A binder for this site on a DksA/TraR C4-type zinc finger domain-containing protein from Xanthomonadaceae must recognize a chemically mixed, largely helical surface. Phenylalanines, leucines and alanines offer nonpolar packing, but they lie among arginines and acidic residues that are costly to strip of water. The binder is a 76-residue miniprotein. All structures and binding effects described here are predicted by computation, not measured.

Target sequence: MHDAADKASEDEARAWELFDADRRDREERHTLERARVFNRVVQMHCLECGDEVPKARQLALPHTRRCFRCADQVERR

Starting binder: MAEAVRAVRDYLRMVESVPRPGRRELRGMLNLIGAFRLEVERRLRTAGGAAARSLRADRRELDDMRRRVEALLRAQ

The binder presents its first helix to the target's Phe38, Ala56, Arg57 and Phe68, and its second to Glu28 through Arg36 and Ala56 through Ala60, with a loop between the two. Each mutant is compared with the template, the best design up to that point.

## Mutant 1: A4P

A4P is predicted to stabilize the complex. Proline packs against the target's Phe38 as alanine did, while the binder's Glu3 loses that contact. Proline is often tolerated in the first turn of a helix, and its ring may suit the aromatic partner. This mutant becomes the template.

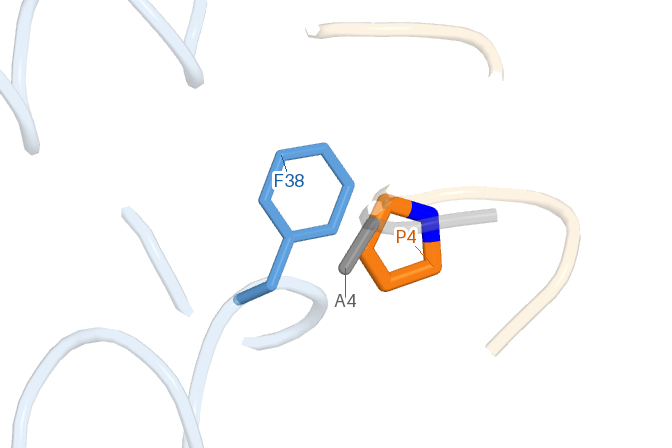
A4P beside the target's Phe38, with the old side chain in gray, the new one in orange and target residues in blue. Dashes in these pictures mark polar contacts in a single prediction; the text counts only contacts that most of the models share.

## Mutant 2: G28R

G28R brings a predicted loss. Glycine in the second helix only grazes the target's Ala60, whereas arginine packs on Ala60 and Leu61 and hydrogen-bonds to the Ala60 backbone. It also approaches the target's Arg34, and the binder's Ala35 leaves the target's Leu32. Repulsion and disturbed packing may outweigh the new contacts in this template.

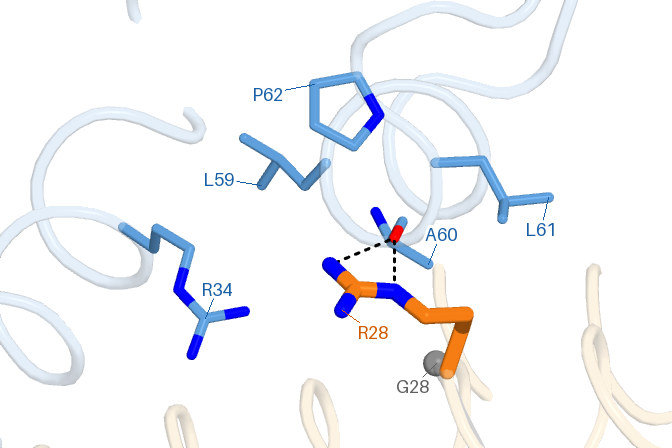
G28R with the target's Arg34, Ala60 and Leu61.

## Mutant 3: Y11M

Y11M is predicted to destabilize the complex greatly. Methionine, in the first helix, lies against the target's Ala56 and Arg57 just as tyrosine does, so the contacts do not explain the loss. Something particular to the phenolic side chain appears to matter.

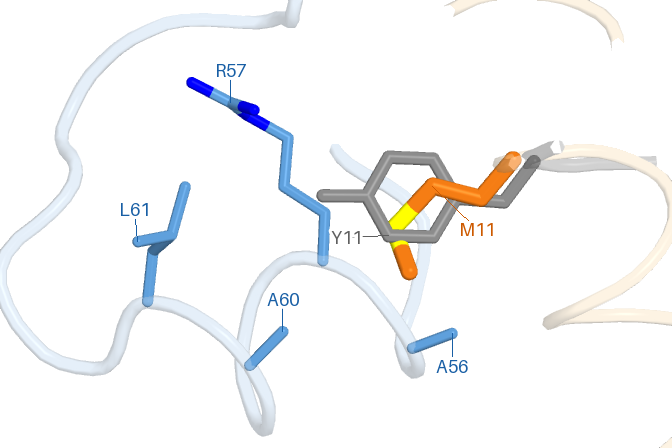
Y11M with the target's Ala56 and Arg57.

## Mutant 4: M29F + R42Y

The M29F + R42Y mutant is predicted to bind worse. Position 29 remains at the margin of the target's Ala60. Tyr42 removes a positive charge near the target's Arg36 and packs on that residue and Leu32, but the binder's Ala35 loses the target's Thr31 and Leu32. Despite new packing elsewhere, the second helix may sit less well. Neither replacement can be singled out.

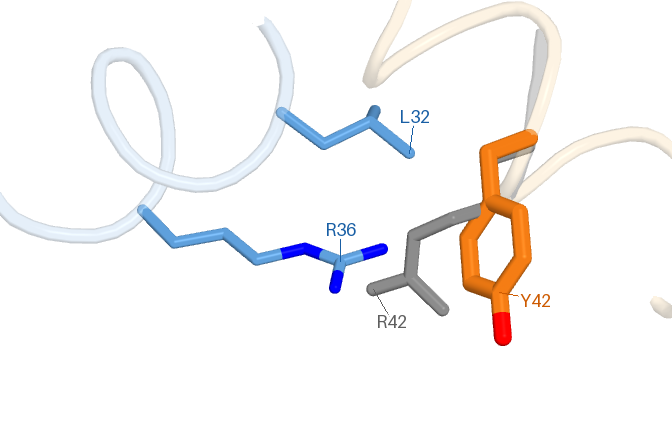
R42Y with the target's Leu32 and Arg36.

## Mutant 5: E3Y + L38V

A predicted loss follows E3Y + L38V. Where glutamate makes only glancing contact, Tyr3 packs on the target's Phe38 and Asn39 and hydrogen-bonds to the latter. Val38 keeps leucine's contact with the target's Leu32. Valine's poorer helix propensity could be a cost, but the contacts give no reason for the result.

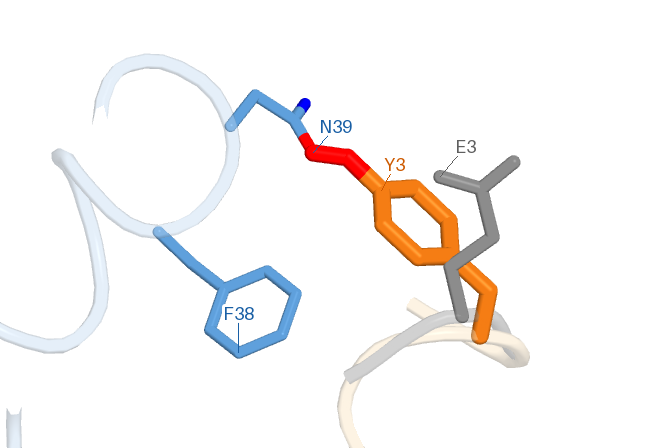
E3Y with the target's Phe38 and Asn39.

## Mutant 6: F36Y

With F36Y, the binder is predicted to bind better. Phenylalanine packs on the target's Ala35, while tyrosine only brushes Ala35 and Leu59, so the benefit may come from a shifted pose. The binder's Tyr11 reaches the target's Ala60, and its Asn31 hydrogen-bonds to the target's Thr31 and Glu28 backbone, although Pro4 and Ala7 leave the target's Phe38. The replacement is carried forward.

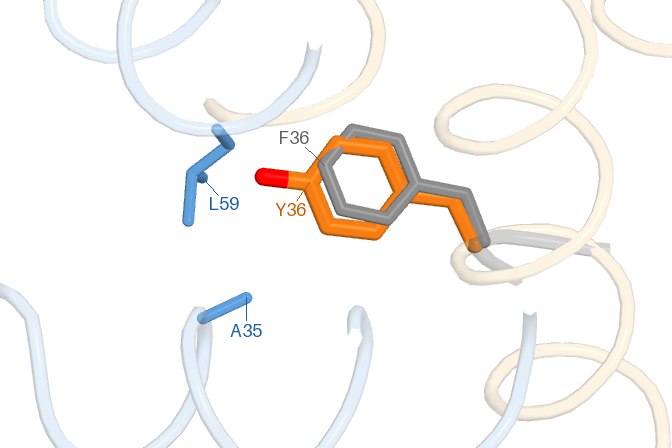
F36Y near the target's Ala35 and Leu59, with the old binder laid onto the new pose.

## Mutant 7: G22S

G22S leaves predicted binding essentially unchanged. Serine in the loop rests on the target's Glu75, which glycine scarcely reaches, and the binder's Arg24 forms a salt bridge with the same residue. Such peripheral polar contacts may earn little in competition with water. The template keeps glycine.

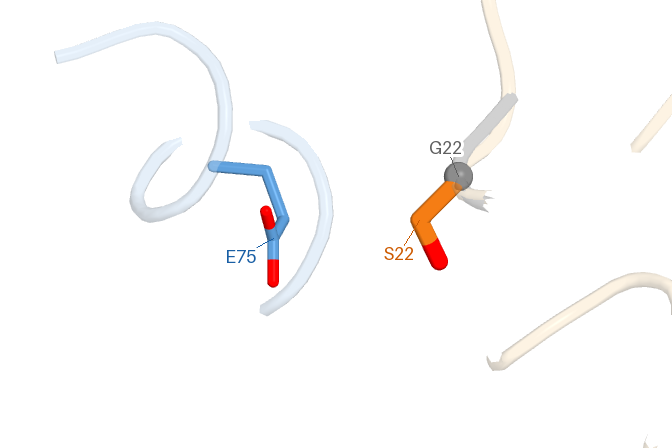
G22S with the target's Glu75.

## Mutant 8: E25R

E25R causes a large predicted loss. Glu25, early in the second helix, forms a salt bridge with the target's Arg57 and packs on Phe68. The mutant cannot be placed reliably on the target, but the likely cause is that an attractive ion pair becomes a meeting of two positive charges.

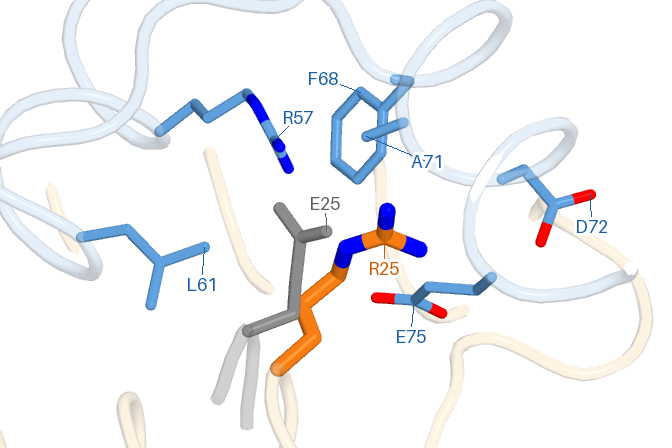
E25R with the target's Arg57, Leu61 and Phe68.

## Mutant 9: E39L

E39L gives a predicted gain. Glutamate packs on the target's Leu32 and pairs with Arg36; leucine gives up the salt bridge and packs on Leu32, Ala35 and Arg36. This patch, which includes arginine's aliphatic stem, seems to prefer a nonpolar partner. The binder's Glu3, Pro4 and Ala7 return to the target's Phe38, while the contacts its Tyr11 and Asn31 gained with F36Y disappear. Leu39 joins the template.

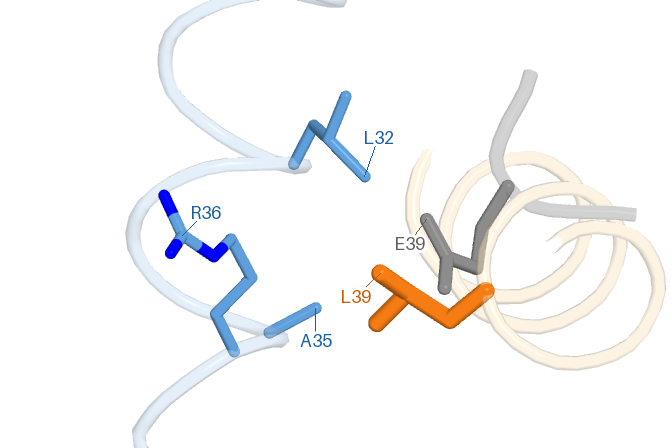
E39L with the target's Leu32, Ala35 and Arg36.

## Mutant 10: N31D

The N31D mutant is predicted to bind much worse. Asparagine packs on the target's Thr31, but aspartate merely skims Arg34. The binder's Leu32 and Ala35 lose packing, and its Tyr36 loses a hydrogen bond to the backbone of the target's Ala35. A new salt bridge from Arg42 to the target's Glu28 does not compensate. A carboxylate near the target's Glu27 and Glu28 may unsettle the helix.

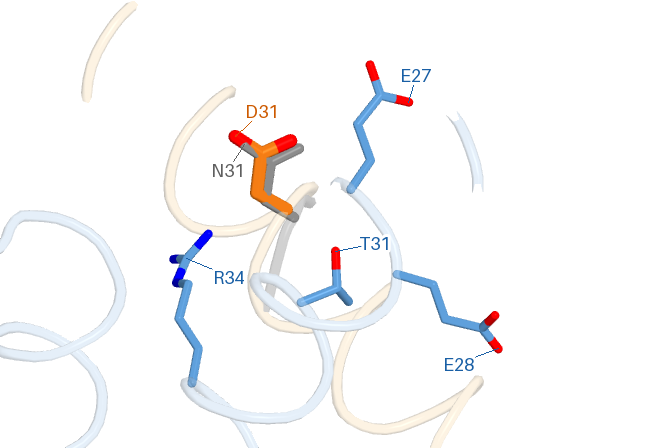
N31D with the target's Glu27, Glu28, Thr31 and Arg34.

## Mutant 11: R20K

R20K is predicted to be about neutral. Arginine in the loop hardly meets the target's Asp72, and lysine is similarly remote from Asp72 and Arg76. With the charge conserved and little contact at stake, the two seem interchangeable. Arg20 stays.

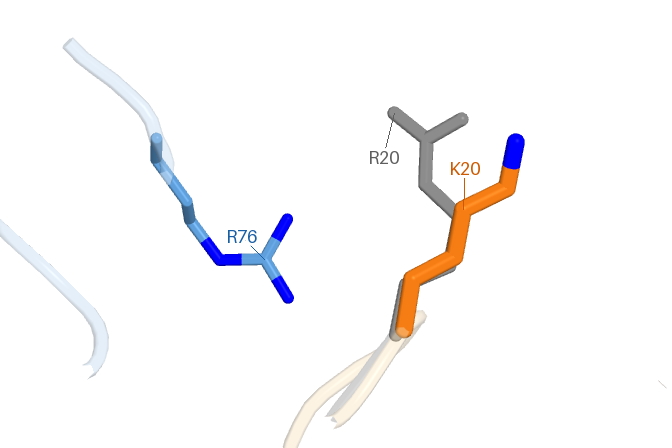
R20K near the target's Arg76.

## Mutant 12: L39F

L39F is predicted to destabilize the complex. Phenylalanine touches the same target residues as leucine, namely Leu32, Ala35 and Arg36. Farther along the helix, however, the binder's Leu32 loses the target's Ala60 and its Ala35 loses the target's Thr31. The larger ring may prop the helix away from the surface.

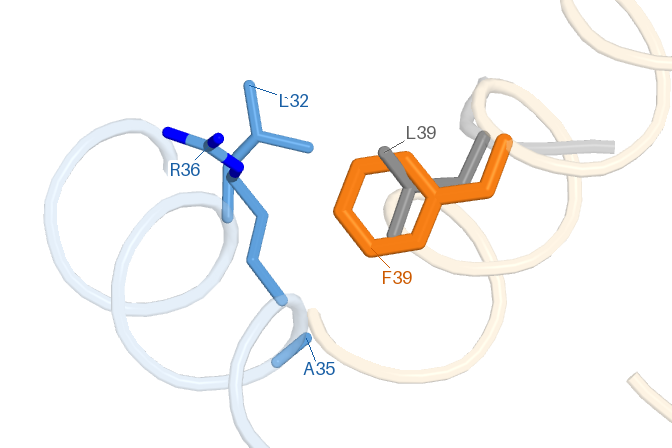
L39F with the target's Leu32, Ala35 and Arg36.

## Mutant 13: G22S + G28R

G22S + G28R is predicted to stabilize the complex. Both glycines have little or no target contact. Ser22 now rests on the target's Glu75, and Arg28 packs on Ala60 and Leu61 and hydrogen-bonds to the Ala60 backbone, still close to Arg34. The binder's Met14 also reaches the target's Pro54.

Neither replacement helped alone, but those mutants came from earlier templates, so the gain may reflect cooperation or the changed background. This time the binder's Ala35 keeps its packing on the target's Leu32. Both replacements enter the template.

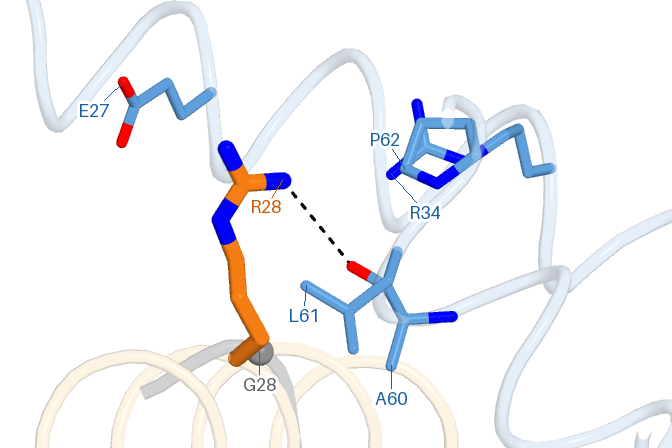
G28R with the target's Arg34, Ala60 and Leu61.

## Mutant 14: R42Q

No appreciable change in binding is predicted for R42Q. Arginine grazes the target's Leu32 and glutamine grazes Arg36. Position 42 now lies at the edge of the interface, where its charge apparently matters little. The template retains arginine.

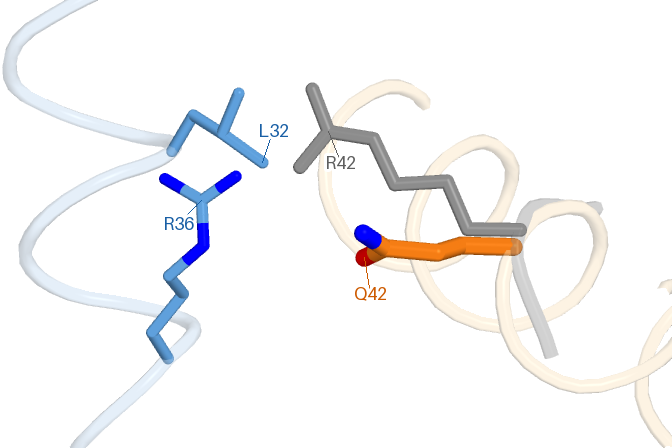
R42Q with the target's Leu32 and Arg36.

## Mutant 15: Y11W + L32D

Y11W + L32D produces a large predicted loss. In the template, Tyr11 covers the target's Ala56 and Arg57, and the binder's Leu32 sits among the target's Thr31, Ala56, Leu59 and Ala60. The mutant has no dependable pose. Burying aspartate in a largely nonpolar pocket should be costly, and tryptophan may crowd its site, but their effects cannot be separated.

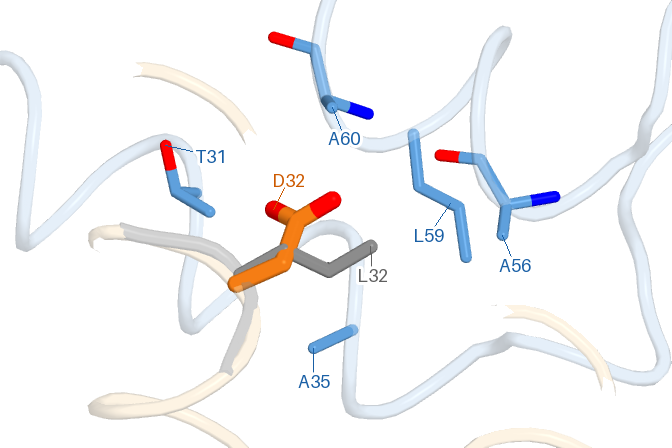
L32D among the target's Thr31, Ala56, Leu59 and Ala60, with the mutant laid onto the earlier design's pose.

## Mutant 16: N31S

N31S is predicted to make the binder bind worse. The shorter serine gives up asparagine's packing on the target's Thr31 and only brushes Thr31 and Glu28. New hydrogen bonds from the binder's Ser17 and Arg28 to the target's Arg69 and Thr31, respectively, fail to offset this. Taken with N31D, the result suggests that both asparagine's reach and its neutrality matter.

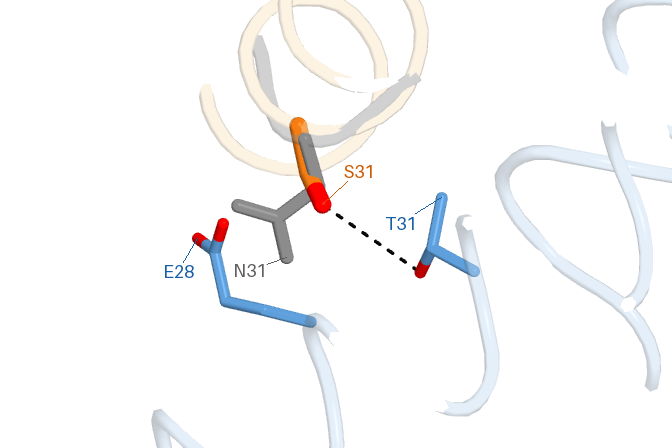
N31S with the target's Glu28 and Thr31.

## Mutant 17: Y11F

Y11F is predicted to destabilize the complex severely. Tyrosine packs on the target's Ala56 and Arg57, whereas the phenylalanine mutant finds no well-defined placement. Since methionine also fares badly and phenylalanine keeps the ring, the hydroxyl appears important. It shows no hydrogen bond to the target, so its role remains unexplained.

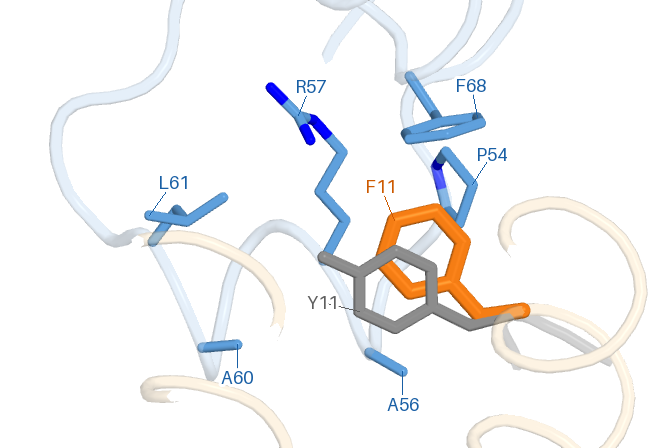
Y11F near the target's Ala56 and Arg57, with the mutant laid onto the earlier design's pose.

## Mutant 18: V18M

For V18M, the predicted loss is large. Valine in the loop packs on the target's Phe68 and Asp72, and with methionine the position of the binder becomes uncertain. A compact, branched side chain may fit this spot, or shape the loop, in a way that a long flexible one cannot.

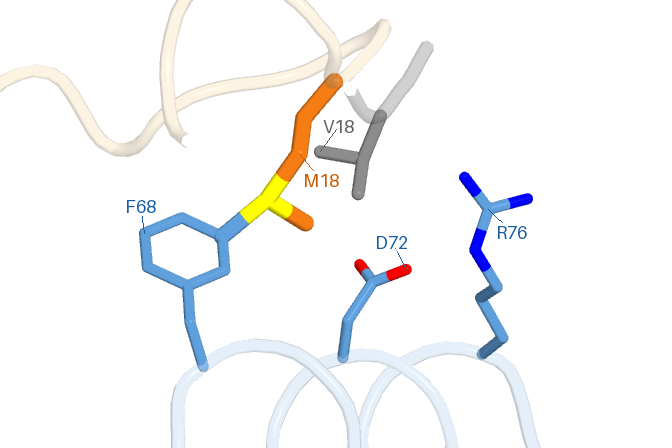
V18M with the target's Phe68, Asp72 and Arg76.

## Mutant 19: L32I

The L32I mutant is predicted to bind far worse. The binder's Leu32 contacts the target's Thr31, Ala56, Leu59 and Ala60, but its isomer yields no trustworthy pose. Isoleucine has the same volume and similar hydrophobicity, with its branch closer to the backbone, so the pocket probably selects for shape as well as nonpolar character.

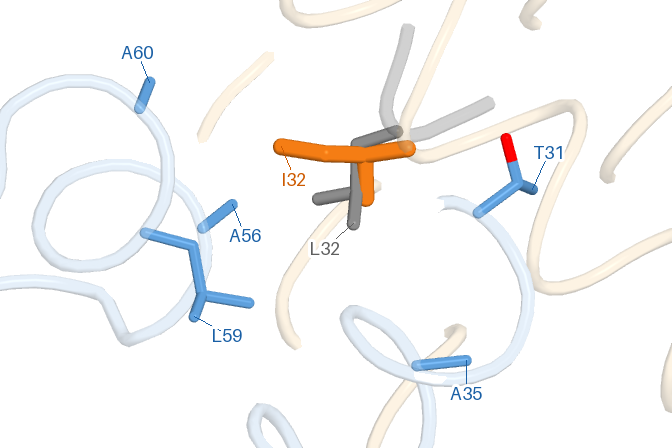
L32I among the target's Thr31, Ala56, Leu59 and Ala60, with the mutant laid onto the earlier design's pose.

## What the site asks of a binder

The best design is mutant 13, which carries A4P + G22S + G28R + F36Y + E39L. It has a confidently modelled interface and is predicted to bind far better than the starting binder.

Final binder: MAEPVRAVRDYLRMVESVPRPSRRELRRMLNLIGAYRLLVERRLRTAGGAAARSLRADRRELDDMRRRVEALLRAQ

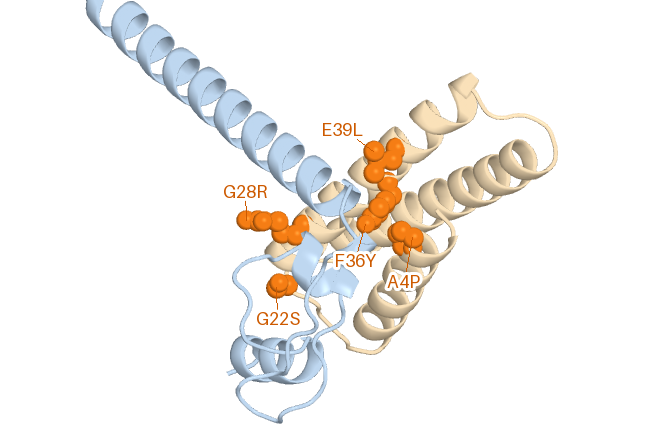
The whole final complex, with the target in pale blue, the binder in pale orange and side chains that differ from the start as orange spheres.

The predictions favor a precisely fitted core: leucine at binder position 32 among the target's Thr31, Ala56, Leu59 and Ala60, tyrosine at 11 over Ala56 and Arg57, and glutamate at 25 paired with Arg57. They also favor compact valine at 18 against the target's Phe68 and neutral asparagine at 31 against Thr31.

Around this core, the preferred residues are proline at 4 on the target's Phe38, tyrosine at 36, which hydrogen-bonds to the backbone of the target's Ala35 in the final model, and leucine at 39 across the target's Leu32, Ala35 and Arg36. Ser22 and Arg28 are supported only as a pair in the later template, while positions 20 and 42 tolerate the polar alternatives tried.

The predictions argue against a positive charge at 25, an acidic or shorter side chain at 31, and extra bulk at 18 or 39. At 11 and 32, even replacements as conservative as phenylalanine for tyrosine or isoleucine for leucine carry large predicted losses.